Interviewer: What is the target?

Designer: A bacterial protein of the MoaD/ThiS family, possibly a single domain of it. The binder is a helical minibinder of 64 residues.

Interviewer: Here is the target sequence: MPATIEIRAFMGLSELFRERGWTSPMSLDVPPETTGEELLARLDVTRDQVEVVFVNGKASAPEHAVVRPGDRVALAPPGVPGPYRVLLGFRNMG

And here is the starting design: SDKEKTKKAVKEAIKELRKERKKSGGKFSSKETAEFKRIARFLLDIAEFLELKKLIKQFRKLLQ

Modelled complex:
């Protein structure tokens, strides 16, 4: 039985969710060990629209993120404020 | 844990944002206002994601 993640949109990305008729947060069925890149593909969004994937509070670039059923996930667009990026660990996302 | 590190960073970032707004006397230029709102939106989003209830309440008061 497929299981879900909880996914939400940060900042202006919430407007994209609204335009597509999605709630934030929403549940999304995913295969086990879905990569961040696969997640973006399933949502039909691009790296131009999503720079950071949070999984259970850990920030990663999409190519480094892995989500599993039961995870709490958030997506953030490009343009997270620069001084706070280092504080929140965005630097290690390459 | 990564969640605790993020929580601490969010708390520190909100303190810095309060300091900046207090320092300006609540008077920002149009450019500063836009940047303040962008930072504030991000901090509120991550605080809600991490379910930091007390911090959310304090931060929303700051934005009023």
């Amino acid at each position: 039985m497929p299981a879900t993640i909880e996914i939400r949109a940060f900042m202006g990305l919430s407007e994209l969710f609204r335009e597509r008729g999605w709630t934030s947060p929403m549940s999304l069925d995913v295969p086990p060990e879905t990569t961040g890149e696969e997640l973006l593909a399933r949502l039909d969004v691009t790296r131009d629209q999503v720079e950071v994937v949070f999984v259970n509070g850990k920030a990663s670039a999409p190519e480094h993120a892995v989500v599993r059923p039961g995870d709490r996930v958030a997506l953030a667009p490009p343009g997270v404020p620069g001084p706070y990026r280092v504080l929140l660990g965005f630097r290690n996302m390459g | 844990s990564d969640k605790e590190k993020t929580k601490k960073a969010v708390k520190e970032a909100i303190k810095e944002l309060r300091k900046e707004r207090k320092k300006s006397g609540g008077k920002f230029s149009s450019k500063e206002t836009a940047e303040f709102k962008r930072i504030a939106r991000f901090l509120l989003d991550i605080a809600e994601f991490l379910e930091l209830k007390k911090l959310i309440k304090q931060f929303r008061k700051l934005l009023q």

Where do they meet?

Designer: The target offers a strand surface that includes F10, F54 and R72, loops carrying M11, G57 and V80, and a helix with Y84, L87 and L88. The binder's first two helices lie against this site. All structures and outcomes here are computed, with no affinity measured.

Interviewer: If the binder's L50->I variant were made, would it lose grip on the target?

Designer: Yes, its predicted grip would loosen. L50, in the second helix, only grazes target G57, and with isoleucine the model finds no reliable bound arrangement. Isoleucine branches close to the backbone, which may suit this helical position less well.

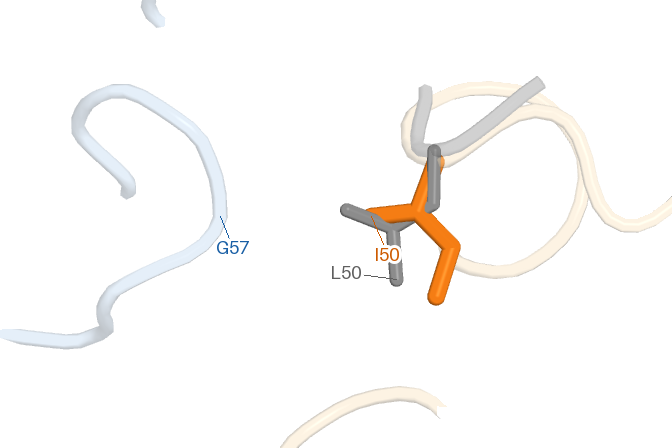
L50->I beside target G57, with the old side chain gray, the new one orange and target residues blue. Here and below, any dashes link polar atoms that lie close in one sampled model; a bond that most other predictions lack is treated as absent in the text.

Interviewer: Does D45->N outperform the baseline, the best design so far?

Designer: Yes, it is predicted to bind better, and it becomes the baseline. In the second helix, both aspartate and asparagine rest against target F10 and hydrogen-bond to the backbone of target M11. The contacts don't explain the gain, though a neutral amide may be easier to bury beside these nonpolar residues than a charge.

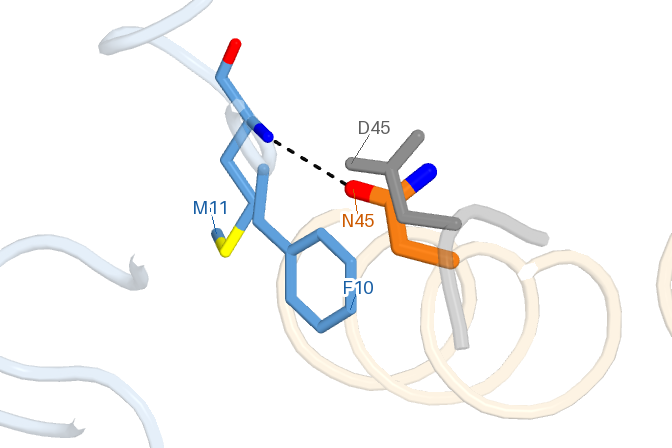
D45->N with target F10 and M11.

Interviewer: How does R18->Q look for binding?

Designer: Poor; predicted binding deteriorates, so R18 stays. Neither side chain at this first-helix position makes lasting contact with the target, so the interface offers no explanation.

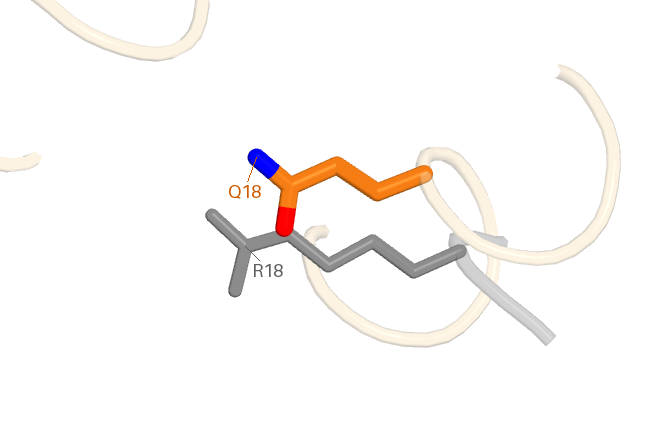
R18->Q, with no target residue near enough to draw.

Interviewer: Is F36->L an improvement or a regression?

Designer: A large predicted regression. F36, in the second helix, has no persistent target contact, yet leucine leaves the complex without a dependable pose. The ring may support the binder's own fold.

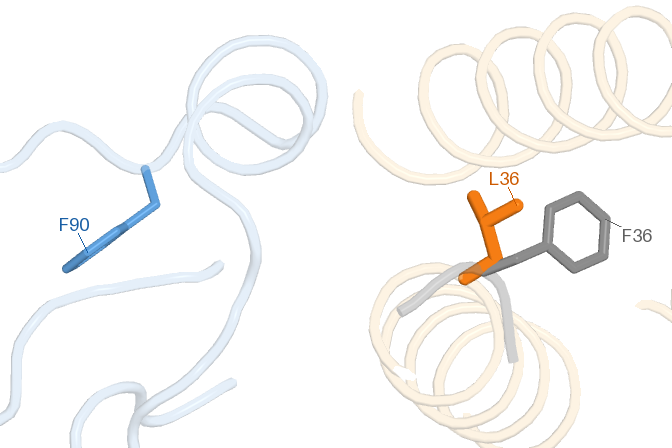
F36->L with target F90.

Interviewer: Are E20->P and F49->L together likely to make the binder stickier?

Designer: No, likely far less sticky, and the predicted pose becomes uncertain. E20, in the first helix, is off the interface. F49, in the second, lies against target R8, F10, F54, R72, V73 and A74, with a backbone hydrogen bond to R72. Proline could disrupt a helix and leucine could underfill that broad patch, but the effects can't be separated.

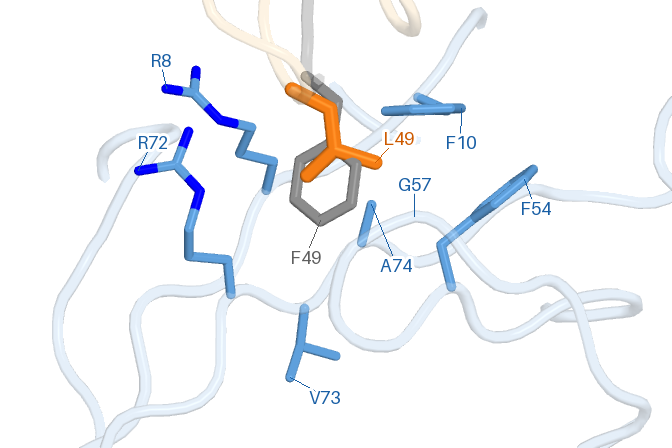
F49->L amid target R8, F10, F54, G57, R72, V73 and A74.

Interviewer: What's the binding outcome of A13->D with E35->Q?

Designer: A large predicted reduction, with no convincing placement on the target. A13, in the first helix, just brushes target L87, while E35, in the second, has no regular contact. A charge beside that leucine is a plausible problem, although neither edit appears alone.

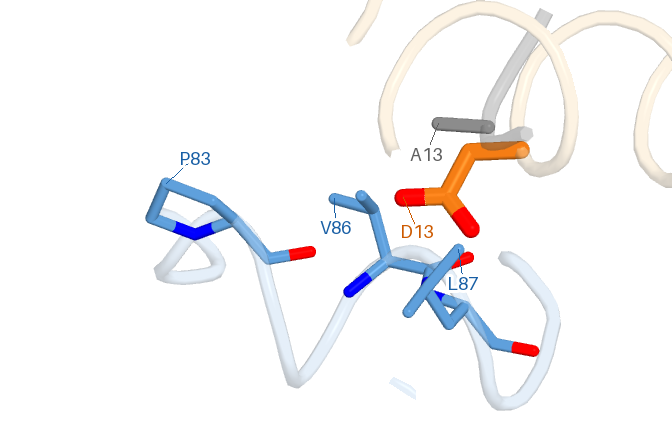
A13->D laid onto the earlier design's pose, near target P83, V86 and L87.

Interviewer: Would a variant with E32->Q and F36->L lose grip?

Designer: Yes, its predicted grip would loosen sharply, and it has no trustworthy pose. Neither second-helix residue holds the target in the baseline. F36->L already causes a large drop by itself, so this says little about E32->Q, except that it offers no rescue.

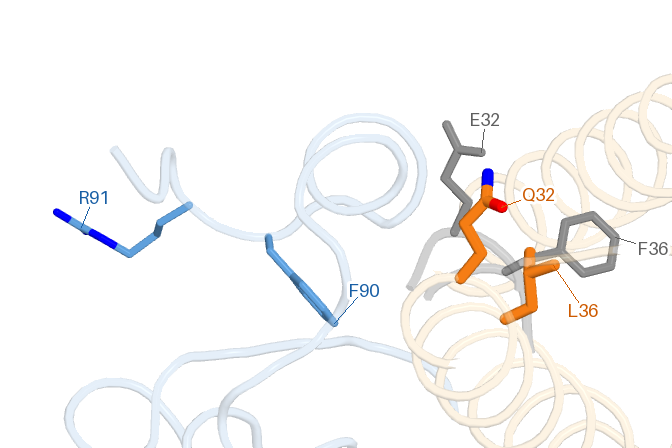
E32->Q and F36->L with target F90 and R91.

Interviewer: Does K3->R outperform the baseline?

Designer: No, it is predicted to underperform. K3, near the start of the first helix, skims target G57. Arginine keeps the positive charge and also skims target N56, but such faint contacts don't account for the loss.

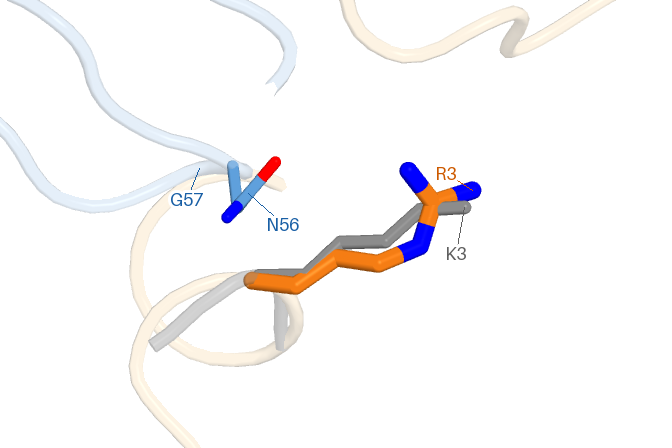
K3->R near target N56 and G57.

Interviewer: How does K3->S look?

Designer: Very poor; predicted binding deteriorates greatly. Serine trades the light touch on target G57 for one on N56, and binder E51 gains a salt bridge to target R72, evidently without compensating. Lysine beats both replacements, perhaps because its length and charge matter and arginine only partly imitates it.

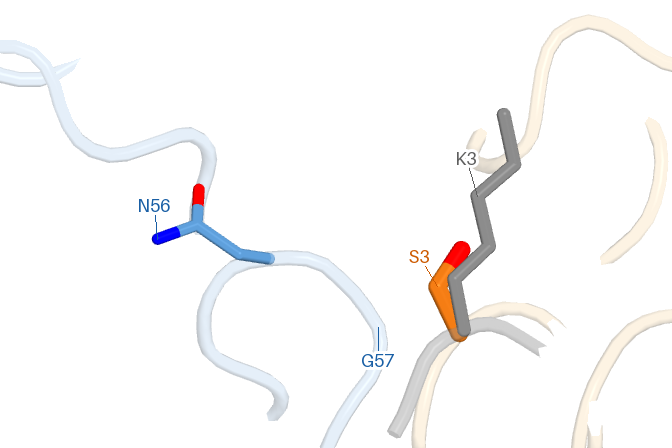
K3->S near target N56 and G57.

Interviewer: Is V10->I an improvement or a regression?

Designer: A predicted regression. Binder V10, in the first helix, makes no sustained target contact, and isoleucine just reaches target L88. That slim contact brings no net benefit, and the extra bulk might crowd the binder's own packing.

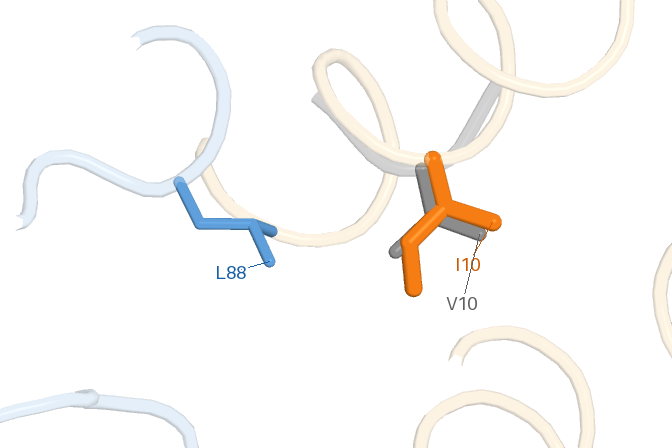
V10->I beside target L88.

Interviewer: Is N45->F likely to make the binder stickier?

Designer: No, likely much less sticky, with no well-defined predicted pose. N45 sits against target F10 and hydrogen-bonds to the M11 backbone. Phenylalanine is much larger and its side chain can't form that bond. With aspartate also trailing asparagine, I infer that this second-helix position prefers something compact, polar and neutral.

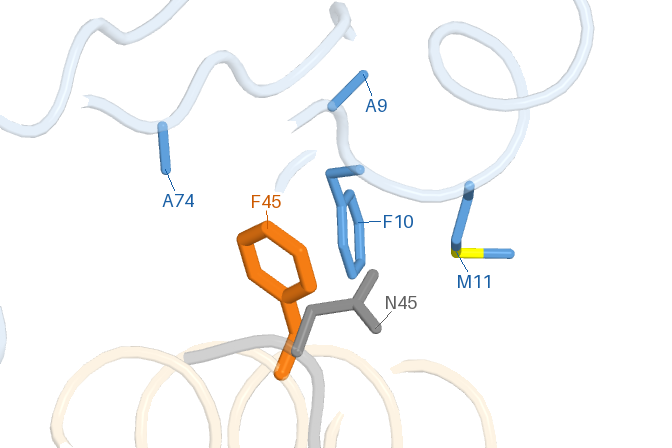
N45->F with target A9, F10, M11 and A74.

Interviewer: What's the outcome of D2->T with R38->E?

Designer: A steep reduction in predicted binding, and the docking becomes unreliable. D2, at the start of the first helix, leans on target K58. R38, in the second, touches target M11 and hydrogen-bonds to the backbone of P78. Threonine removes a negative charge beside a lysine, and glutamate can't donate to a backbone carbonyl as arginine can. Either could contribute.

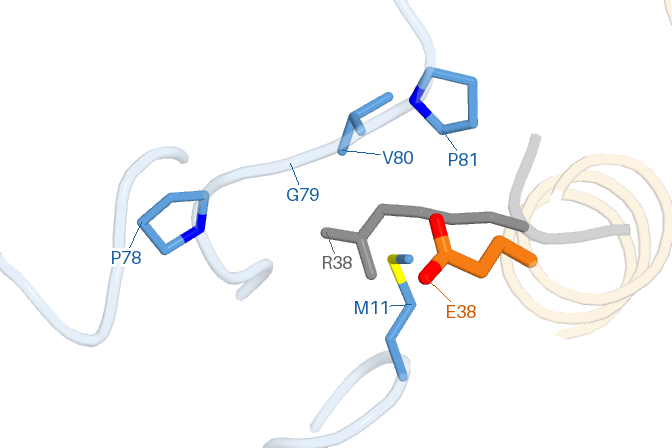
R38->E near target M11, P78, G79, V80 and P81.

Interviewer: Would D2->Q with L43->I lose grip?

Designer: Yes, the predicted grip would loosen greatly. Glutamine still meets target K58, and position 43, in the second helix, has no stable target contact before or after. The contacts leave this unexplained; the lost charge or altered packing within the binder may be responsible.

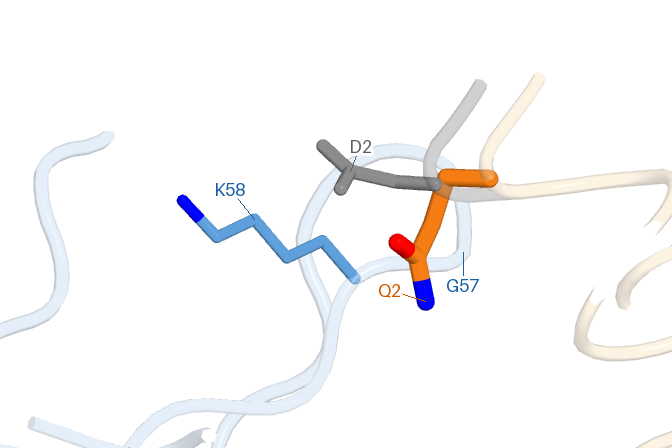
D2->Q beside target G57 and K58.

Interviewer: Does the F36->H, I46->L variant outperform the baseline?

Designer: No, it underperforms in the prediction. Both edits are in the second helix. Position 36 remains out of steady contact, and leucine at 46 meets target F10 and F54, as isoleucine does. The drop is milder than with F36->L, so a flat ring may partly stand in for F36, but I can't divide the effect between the edits.

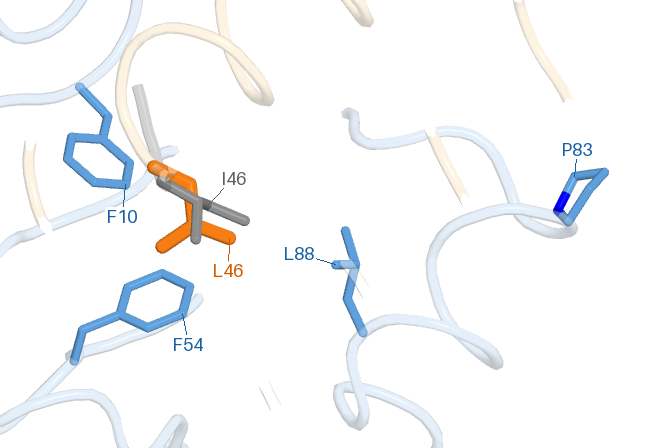
I46->L with target F10, F54, P83 and L88.

Interviewer: How do L43->Q and E51->L look together?

Designer: Very poor; predicted binding falls steeply and no credible pose emerges. L43 has no consistent target contact, while E51, in the loop after the second helix, lightly touches target R72. The pair makes a nonpolar position polar and removes a negative charge near an arginine, and either might hurt.

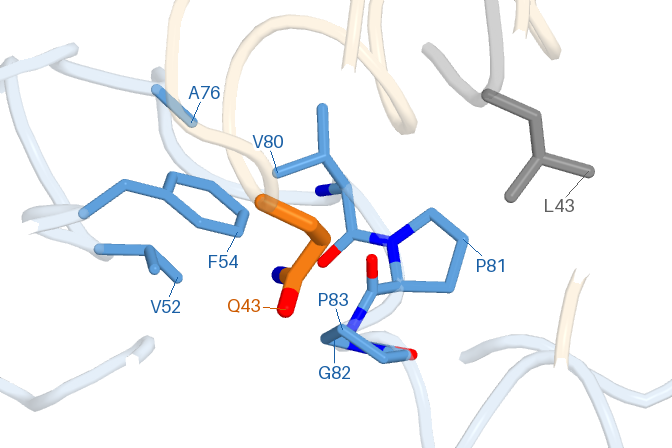
L43->Q laid onto the earlier design's pose, with target residues including V52, F54, A76, V80 and P81.

Interviewer: Is F42->Y an improvement or a regression?

Designer: A large predicted improvement, and the new baseline. F42, midway along the second helix, packs against target F10, M11 and V80. Tyrosine keeps M11 and V80, gives up F10, and reaches A76 and F90. In the first helix, binder E16 now meets target L87 and binder L17 makes a backbone hydrogen bond to target Y84, while binder R38 loses its packing against M11. The hydroxyl has no evident hydrogen-bond partner, so the gain may come from a shifted ring that seats both helices better.

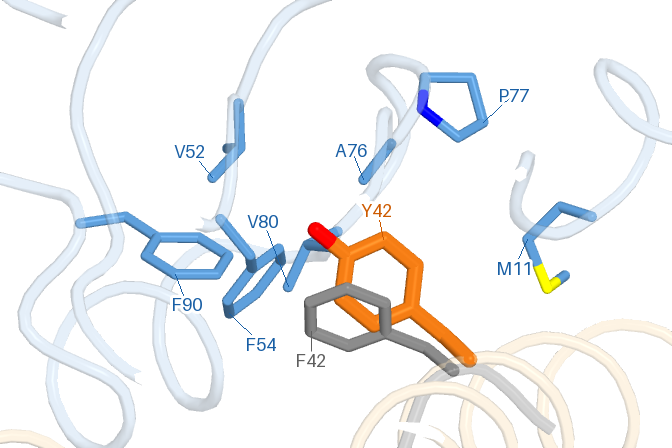
F42->Y among target M11, V52, F54, A76, P77, V80 and F90.

Interviewer: Are A9->G and F49->Y together likely to make the binder stickier?

Designer: Yes, likely stickier by the prediction, and both are carried forward. In the first helix, A9 packs against target L88, whereas glycine only brushes L87 and L88. Y49 keeps the phenylalanine's contacts, adds packing against target G57, and gains hydrogen bonds to the backbone of target N56, G57 and R72. Binder I46 also reaches target L88 and binder E51 forms a salt bridge with R72, though L17 loses its bond to Y84. A hydroxyl finding backbone partners is an attractive explanation, but neither edit is isolated.

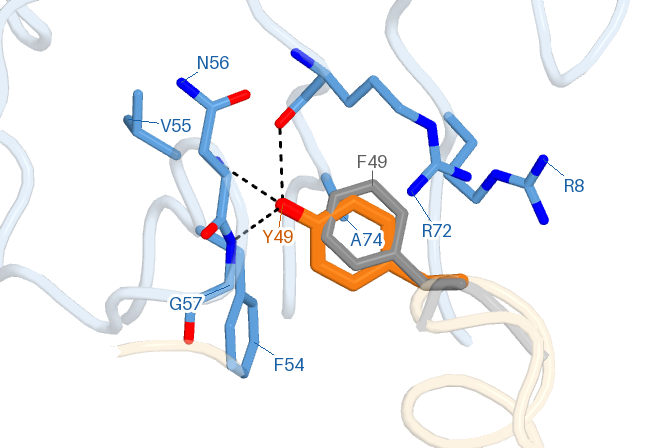
F49->Y with target R8, F54, V55, N56, G57, R72 and A74.

Interviewer: What's the binding outcome of R38->Y?

Designer: A predicted reduction, so R38 stays. In this baseline the arginine hydrogen-bonds to the backbone of target G79. Tyrosine packs against target M11 and G79 and bonds to the P78 backbone instead. The added packing doesn't pay off, which suggests this loop prefers a flexible, positively charged donor. That also fits the variant containing R38->E.

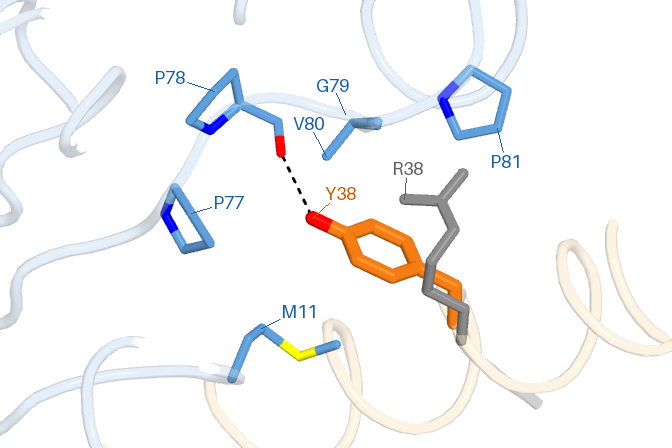
R38->Y near target M11, P77, P78, G79, V80 and P81.

Interviewer: Would T6->M with Y49->I lose grip?

Designer: Yes, its predicted grip would loosen a great deal. T6, in the first helix, hydrogen-bonds to the backbone of target G57; methionine swaps that for packing against F54 and L88. Isoleucine at 49 still meets target R8, F10, F54 and A74 and keeps the main-chain bond to R72, but loses the tyrosine's other hydrogen bonds and its packing against G57, R72 and V73. Binder R38 and Y42 gain packing against target G79 and F10, respectively. Nonpolar contact seems a poor trade for the lost bonds, though the edits can't be judged separately.

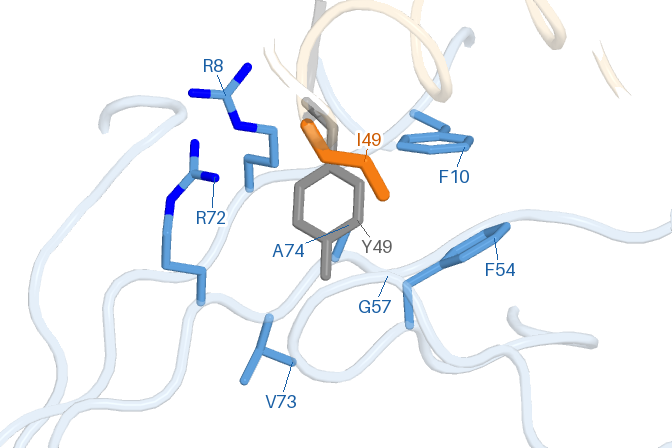
Y49->I amid target R8, F10, F54, G57, R72, V73 and A74.

Interviewer: Which design is best overall?

Designer: The one carrying A9->G, F42->Y, D45->N and F49->Y. It is predicted to bind far better than the start, and its modelled interface is confident.

Its sequence is: SDKEKTKKGVKEAIKELRKERKKSGGKFSSKETAEFKRIARYLLNIAEYLELKKLIKQFRKLLQ

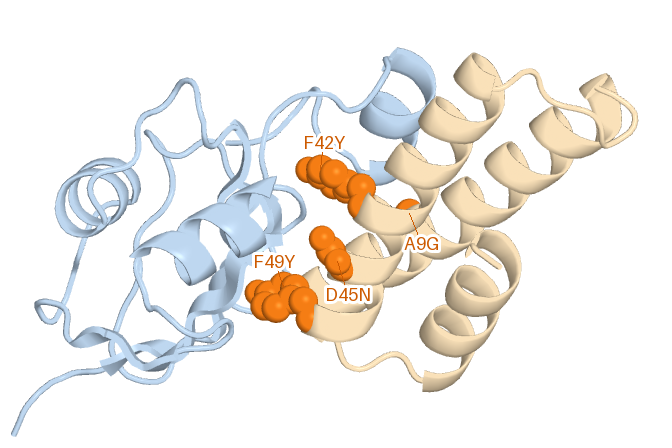
The final complex, with the target pale blue, the binder pale orange and side chains that differ from the start as orange spheres.

Interviewer: So what does this target want from a binder?

Designer: The predictions favor a second helix that combines aromatic packing with hydrogen bonds to the target's backbone. Tyrosine at 42 fits against target M11, A76, V80 and F90. A small neutral amide at 45 lies on F10 and bonds to M11. Tyrosine at 49, which arrives together with G9, covers the strand surface and bonds to N56, G57 and R72. Around these, the binder's nonpolar I39, L43 and I46 cover target P81, Y84, L88, F10 and F54, and its A13, E16 and L17 meet the target helix at Y84 and L87.

At the edges, the predictions favor arginine at 38, bonding to target G79. The best design also keeps D2 beside target K58, T6 bonded to G57 and E51 paired with R72, though the evidence for these comes from paired edits.

They disfavor a bulky ring at 45, tyrosine at 38 and isoleucine at 50. Variants with an aliphatic residue at 49, aspartate at 13 or proline at 20 also fare badly, each alongside another edit. Finally, they favor keeping binder K3, V10, R18 and F36, where even conservative edits cost predicted binding despite little or no contact with the target.